A minibinder against a VWA domain-containing protein from Spirochaetales

The starting design was a 65-residue minibinder that held its target, a Spirochaetales VWA domain-containing protein, with a strand and a helix. The structures and outcomes described here are predictions from a structural model, plausible but unverified by experiment.

Target sequence: MLGEAKGSSLDLVLALDTTRSMKNDMPHLRKQIVPLISKHSSRFSHYRLGLLFYRDYFEEYLVKPFPFVTSLGDIQKSIDRVRVAGGRDIPEAVFEALYSSIHYYNWQAESRLIILIGDAPPHPRPRGKITPEMVYKAAEAAGITINTIILPQ

Starting design: MSRRRRNGIMALEIIHDLKASRRRGKRVYRIRVYDYDKNGRLISVRDFERVSDSPFEAAFDIMEE

This is the structural model for those sequences.
Amino acid sequence: MLGEAKGSSLDLVLALDTTRSMKNDMPHLRKQIVPLISKHSSRFSHYRLGLLFYRDYFEEYLVKPFPFVTSLGDIQKSIDRVRVAGGRDIPEAVFEALYSSIHYYNWQAESRLIILIGDAPPHPRPRGKITPEMVYKAAEAAGITINTIILPQ
Amino acid sequence: MSRRRRNGIMALEIIHDLKASRRRGKRVYRIRVYDYDKNGRLISVRDFERVSDSPFEAAFDIMEE
């Protein structure tokens, strides 16, 4: 039942909404998210941490991934440096970010987790080729658990 | 009575319950958790209330249950 017991391995990717609407949430996220990831990851004997920023189509980037690292400090530095921009209070590219998280990383651990954090739900209709079904099937095939967190407005 | 999913999909919608927060003098979050199967079909909805200074802490607490 608990696949996260001590003695297991973890690959964890944080997919983070960096659009302008996150302006008020980003300072709190910078202070709070790495300690929480650290607490969760400490339940495992070994872990790797990935970070992926996402925005939307026609922005500076759709996704901006960072390779797996084992240093919480490297994750903190990247989050501290990120600038929020783009977005116009329309839904962001959540399924695109999830699909990229699944396919960019070389997932190897026994426990595989994507945590996506944003403040807007996914687009009701895809703007590109990535459908929800493609994401669900890819996650299942790779044994990846997906938790999406939609923050209050 | 949803089952815990080892390799599933979960979405957490977090709402700052301002009315309850005012009444209790502490931040109160309501969290609705949607669990989906591998085909994207909704298989359960669970509702939680958490007193916490942080929506991130509240979300992680729920995810670890």
């Amino acid at each position: 039942m608990l696949g996260e017991a001590k003695g297991s391995s973890l690959d964890l990717v944080l997919a983070l909404d960096t659009t302008r609407s996150m302006k008020n949430d980003m300072p709190h996220l910078r202070k709070q998210i790495v300690p929480l990831i650290s607490k969760h990851s400490s339940r495992f004997s070994h872990y790797r941490l990935g970070l992926l920023f996402y925005r939307d189509y026609f922005e500076e980037y759709l996704v901006k991934p960072f390779p797996f690292v084992t240093s919480l400090g490297d994750i903190q530095k990247s989050i501290d440096r990120v600038r929020v921009a783009g977005g116009r209070d329309i839904p962001e590219a959540v399924f695109e970010a999830l699909y990229s998280s699944i396919h960019y990383y070389n997932w190897q651990a026994e426990s595989r987790l994507i945590i996506l954090i944003g403040d807007a739900p996914p687009h009701p209709r895809p703007r590109g080729k990535i459908t929800p079904e493609m994401v669900y099937k890819a996650a299942e095939a790779a044994g990846i658990t997906i938790n999406t967190i939609i923050l209050p407005q | 009575m949803s089952r815990r999913r080892r390799n599933g999909i979960m979405a957490l919608e977090i709402i700052h319950d301002l009315k309850a927060s005012r009444r209790r003098g502490k931040r109160v979050y309501r969290i609705r958790v949607y669990d989906y199967d591998k085909n994207g079909r909704l298989i359960s909805v669970r509702d939680f209330e958490r007193v916490s200074d942080s929506p991130f802490e509240a979300a992680f607490d729920i995810m670890e249950e």

The binder's first strand ran alongside a target strand, with G8, M10, L12 and I14 making backbone hydrogen bonds to target I146, T148 and I150. The binder's helix covered a largely hydrophobic surface nearby, where F56 touched target H28, L29, Q32, I117 and L151, and F60 touched I33, L36 and I115. At the edges, binder S54 hydrogen-bonded to target Q32, and binder E64 paired with H40 and R43. Each trial mutated the parent sequence, meaning the best design so far. All mutations were in the binder.

Trial 1, M10V, came out level with the parent sequence in the prediction. Valine kept the strand's backbone bonds to target I146 and T148 but lost methionine's contact with N147, while the helix lost contacts with L36 and H40. The backbone seemed to matter more here than a long side chain. M10 was retained.

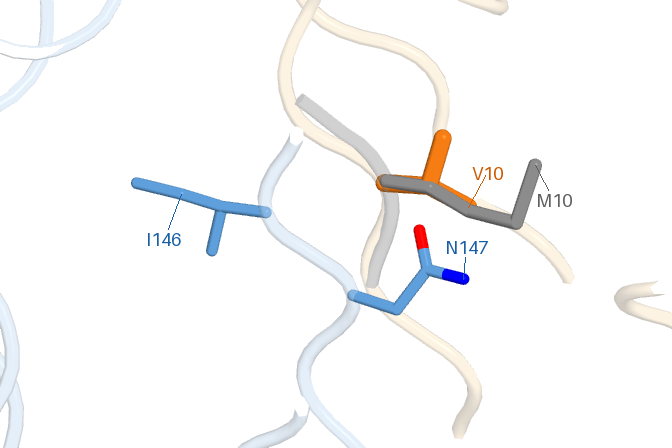
M10V beside target I146 and N147, with the old side chain gray, the new one orange and target residues blue. Only one of the repeated predictions is pictured each time, with dashes for its possible hydrogen bonds; the text follows the consensus of the predictions, so the two can differ.

In trial 2, A58V came out ahead in the prediction and entered the parent sequence. Neither residue at this helix position made steady contact with the target, and binder E57 lost its contact with target L36. The contacts did not explain the gain, though the extra bulk may have improved packing within the binder.

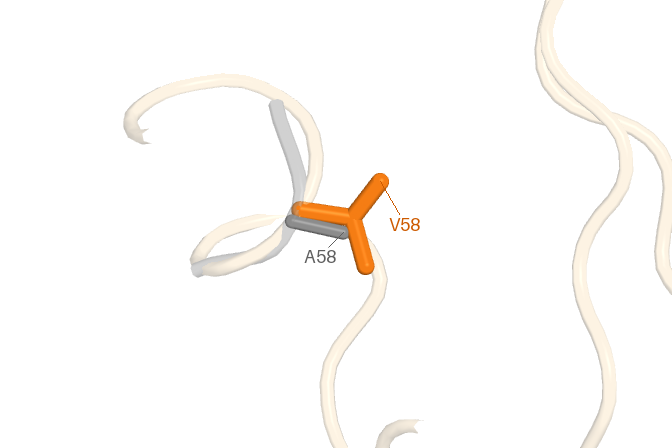
A58V, with no target residue near enough to be drawn.

Trial 3 introduced M10F, which fell far behind in the prediction. Phenylalanine preserved the backbone bonds and touched target N147, which methionine no longer did in this parent, and binder M63 gained a contact with I115. Added contacts thus did not guarantee a better design. Since valine had been tolerated, a rigid ring may have been too bulky for the site.

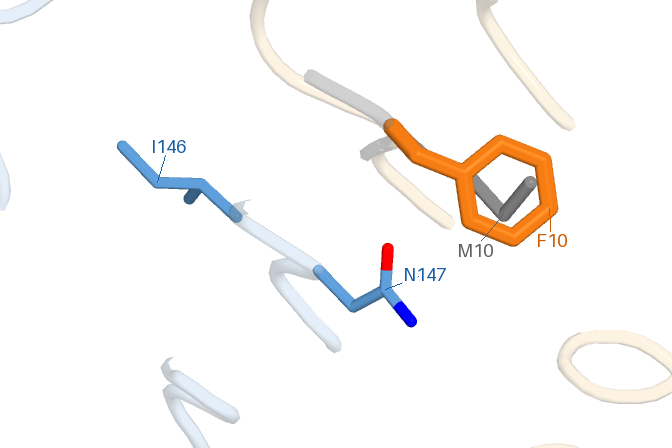
M10F beside target I146 and N147.

F56S, in trial 4, also came out far behind. Phenylalanine had spread across target H28, L29, Q32, I117 and L151, whereas serine touched H28 and hydrogen-bonded to D25. The binder shifted, with P55 moving from target L151 to P152 and F60 losing its contact with I37. A small polar group probably could not replace a ring that shielded so much nonpolar surface.

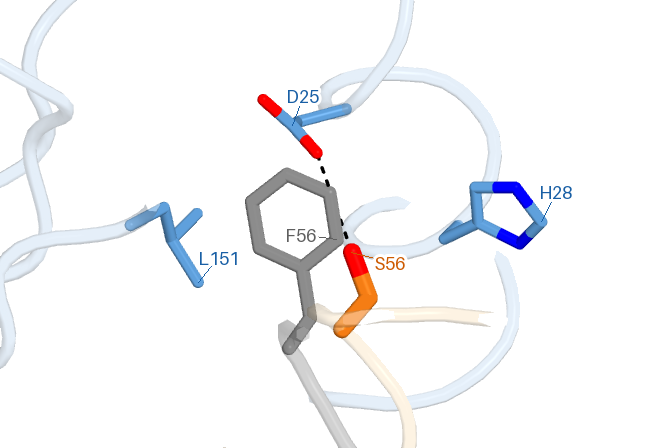
F56S with target D25, H28 and L151, the old binder overlaid on the new pose.

Trial 5 tested S54N, and the prediction put it behind the parent sequence. Asparagine, in the loop just before the helix, kept the hydrogen bond to target Q32 and added packing against it, but binder P55 lost contact with L151. The larger side chain may have nudged the start of the helix out of place.

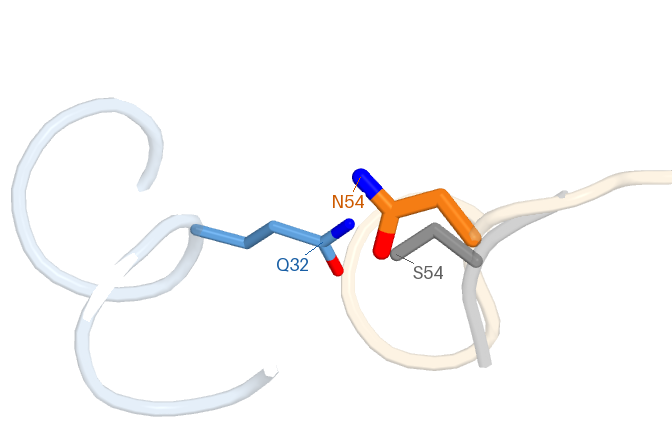
S54N beside target Q32.

With E64S in trial 6, the prediction was essentially unchanged. Glutamate, near the end of the helix, had hydrogen-bonded to and rested against target H40, while serine only grazed R43. At the other end of the chain, binder N7 picked up a contact with G143. The polar link to H40 appeared dispensable, perhaps because water competes well for such peripheral bonds. E64 stayed.

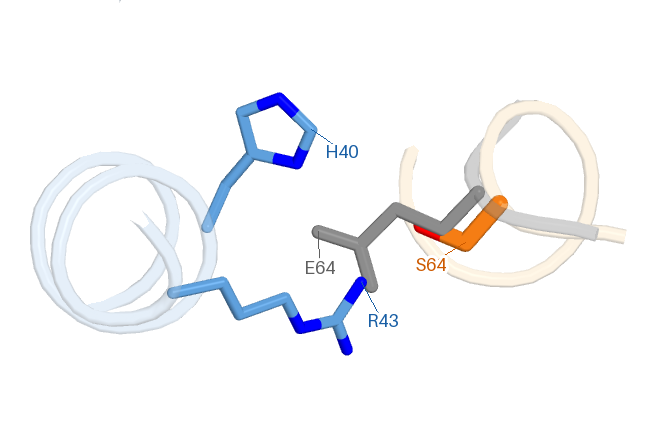
E64S near target H40 and R43.

Trial 7, I14T, landed far behind in the prediction. Threonine kept the backbone pairing with target I150 and added a side-chain hydrogen bond to that residue's backbone, but lost isoleucine's packing against P152. Both residues are branched at the beta carbon and suit strands, so the likelier cause was the loss of hydrophobic bulk.

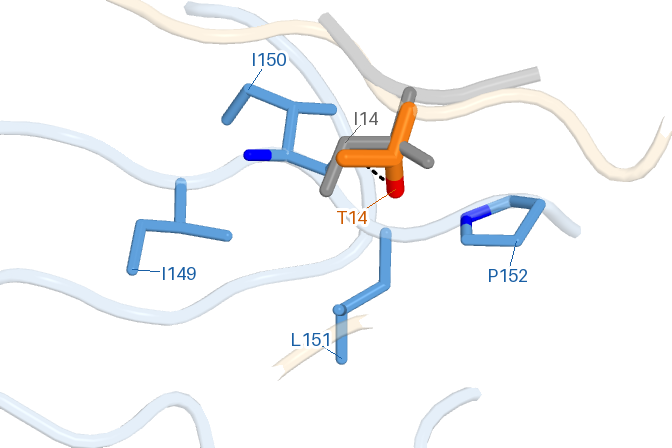
I14T alongside target I149, I150, L151 and P152.

In trial 8, F60L came out far behind as well. Phenylalanine had nestled among target I33, L36, I37 and I115, and with leucine the model could no longer place the binder reliably. Because leucine is also hydrophobic, the result suggested that this site needed the ring's size or flat shape too.

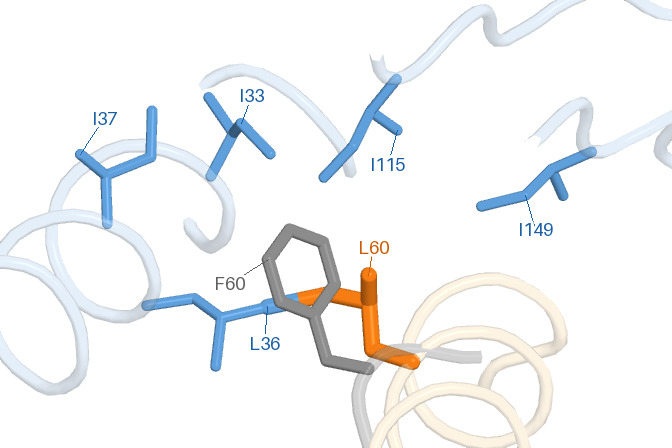
F60L with target I33, L36, I37, I115 and I149.

Trial 9 made the mutation G8T and finished even with the parent sequence. Both residues, in the loop leading into the first strand, formed the same backbone bond with target I146. Glycine's flexibility was apparently unnecessary, but threonine added no contact and was not kept.

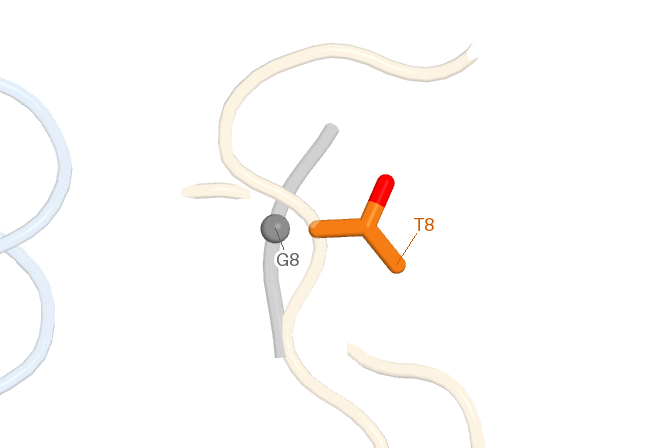
G8T, with no target residue within drawing distance.

E65D, in trial 10, came out neither ahead nor behind. The binder's terminal residue had no lasting contact with the target in either form. Shortening it while preserving its charge changed little, and E65 remained.

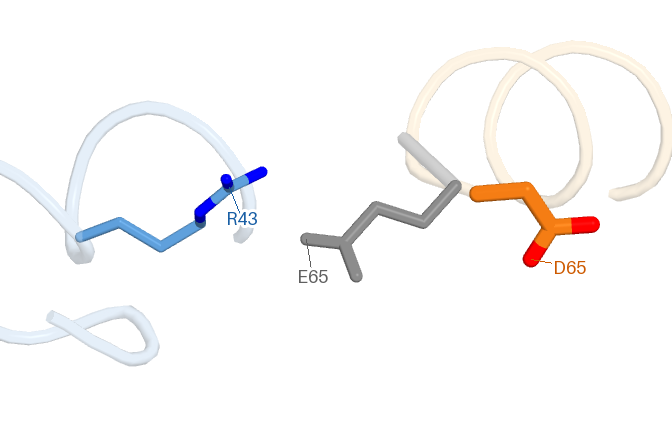
E65D shown with target R43.

Trial 11, K38A, left the prediction about where it was. Lysine in this loop had leaned on target E140 without forming a salt bridge, and alanine still touched E140. The positive charge seemed to contribute little in this pose, and the mutation was set aside.

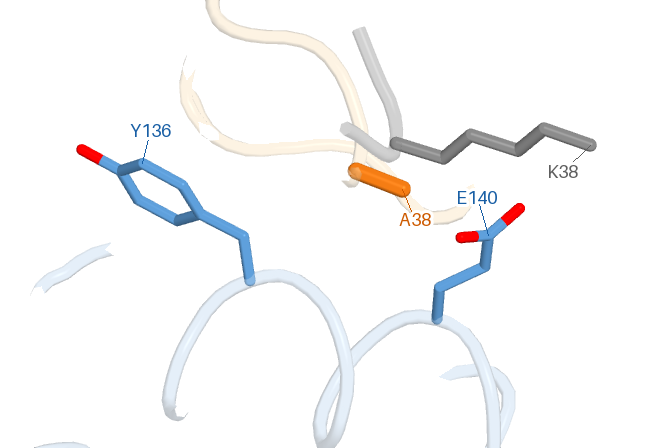
K38A near target Y136 and E140.

In trial 12, I9V matched the parent sequence in the prediction. Valine, one carbon smaller, still lay against target Y136 and I146, so this loop contact apparently tolerated a modest loss of bulk. I9 was retained.

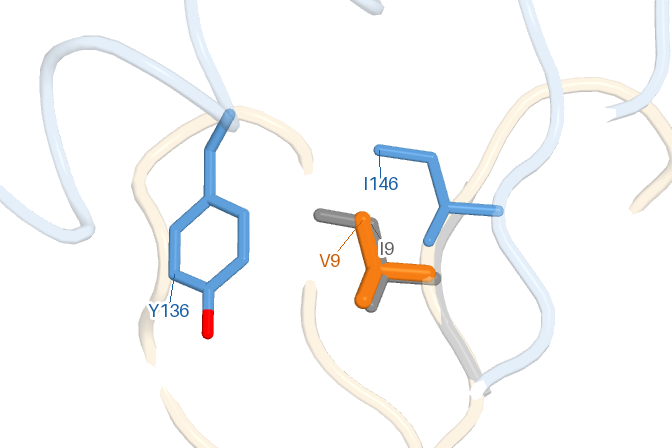
I9V beside target Y136 and I146.

Trial 13 introduced E13F, which came out ahead and was carried forward with A58V. Glutamate on the first strand had only brushed target I150, whereas phenylalanine packed against both I150 and P121. Replacing a charge with a ring probably suited this nonpolar patch, extending the interface beyond the backbone pairing.

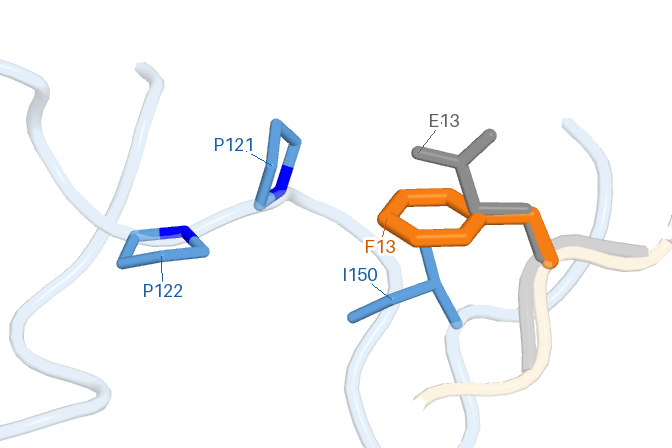
E13F with target P121, P122 and I150.

Trial 14 combined I9V, I15M and F60H, and the design dropped far behind in the prediction. In the parent, binder I9 had touched target Y136 and I146, I15 had grazed P152, and F60 had filled the site lined by I33, L36, I37 and I115. The mutant had no dependable placement. F60H was the likeliest cause, since histidine is smaller and more polar, F60L had been similarly disruptive, and I9V alone had been neutral. The trial could not, however, separate the mutations.

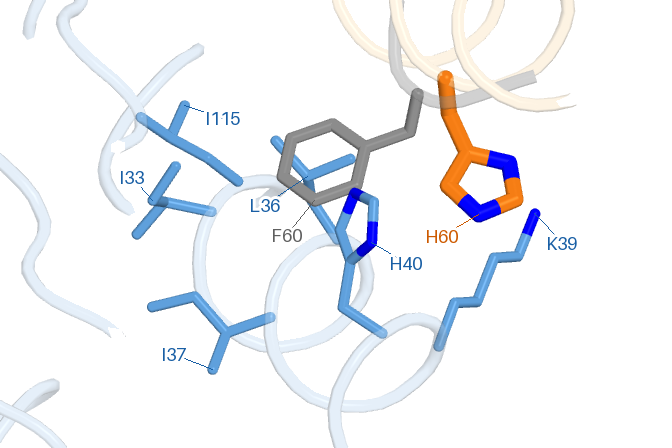
F60H with target I33, L36, I37, K39, H40 and I115.

In trial 15, H16F, K38R and S54N together came out ahead, and all three joined the parent sequence. Histidine had scarcely reached target P152, but F16 packed against I149, L151 and P152 and made a backbone bond with I150. R38 added a salt bridge to the existing contact with E140, while N54 rested on Q32 without serine's hydrogen bond.

The binder also shifted, its strand pairing moving along by two residues. Binder G8 and I9 gave up their contacts with target I146, I9 left Y136, and M10 now lay against Y136, A139 and E140. The new hydrophobic packing and charge pair were both plausible contributors, but no single mutation could be credited. S54N alone had come out behind, so it was either carried by the others or better suited to the new pose.

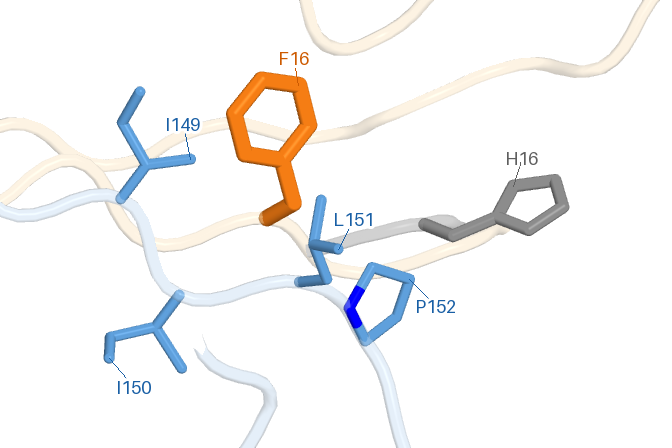
H16F with target I149, I150, L151 and P152, the old binder overlaid on the new pose.

Trial 16 brought together R3Y, I15E and R38E, and came out far behind in the prediction. Position 3 had no stable target contact before or after. E15 lost isoleucine's packing on target I150 and only skimmed P152, while E38 still touched E140 but replaced the salt bridge with like charges. The binder moved again, and M10 left Y136, A139 and E140 for N147. Either glutamate could have been responsible, one by removing nonpolar contact and the other through repulsion.

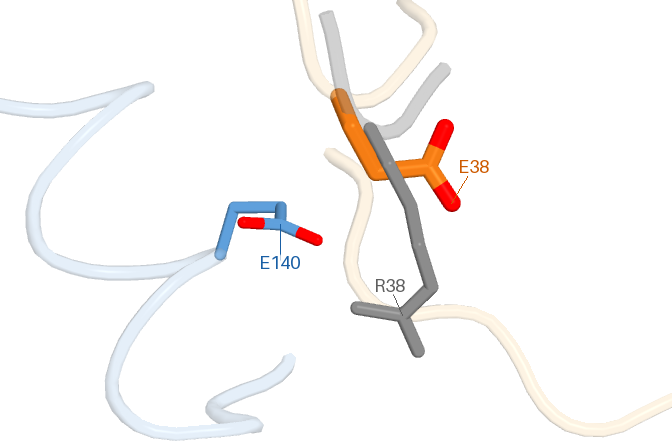
R38E beside target E140.

Y29L, in trial 17, trailed the parent sequence in the prediction. Tyrosine on the second strand had packed against target P152, which leucine hardly reached. Binder F13 gained a contact with Y136 and N54 a hydrogen bond to Q32, while F56 lost I33. Aromatic rings stack well against proline, and losing that arrangement may have outweighed the gains.

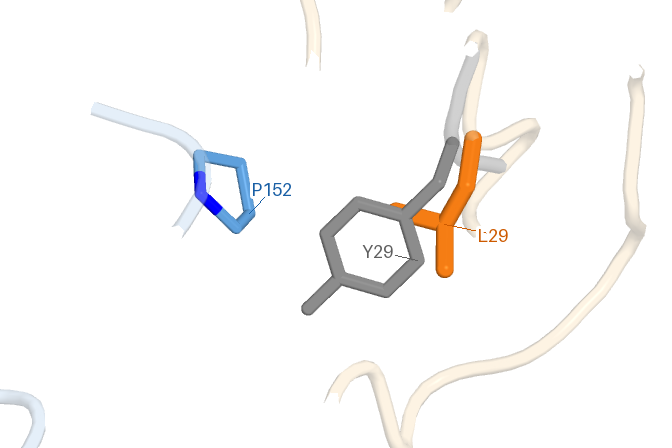
Y29L beside target P152.

The best design overall was that of trial 15, carrying E13F, H16F, K38R, S54N and A58V. It came out far ahead of the starting design, with a confidently predicted interface.

Final design: MSRRRRNGIMALFIIFDLKASRRRGKRVYRIRVYDYDRNGRLISVRDFERVSDNPFEVAFDIMEE

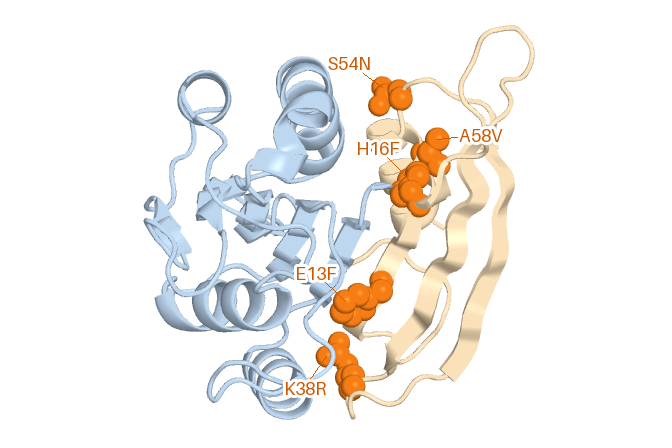
The final complex, with the target pale blue, the binder pale orange and the mutated side chains as orange spheres.

For this target, the predictions favored a binder strand paired with the backbone of target I146, T148 and I150 and lined with hydrophobic side chains. In the final pose, binder F13 lay against target F95 and T148, I14 against I149, I15 against I150, and F16 against I149, L151 and P152, with Y29 also covering P152. On the helix, they favored phenylalanine at both 56 and 60, filling the surface around target L29, I33, L36, I115 and I117. Valine at 58 helped without direct contact, and arginine at 38 complemented target E140, although its effect was never isolated.

The predictions argued against smaller or more polar residues at binder positions 14, 56 and 60, leucine at 29 and, in the earlier pose, phenylalanine at 10. Less certainly, they disfavored acidic residues at 15 or 38. Positions 8, 9, 64 and 65 tolerated the changes tried singly. Across the trials, well-fitted nonpolar packing appeared to count for more than an extra side-chain hydrogen bond.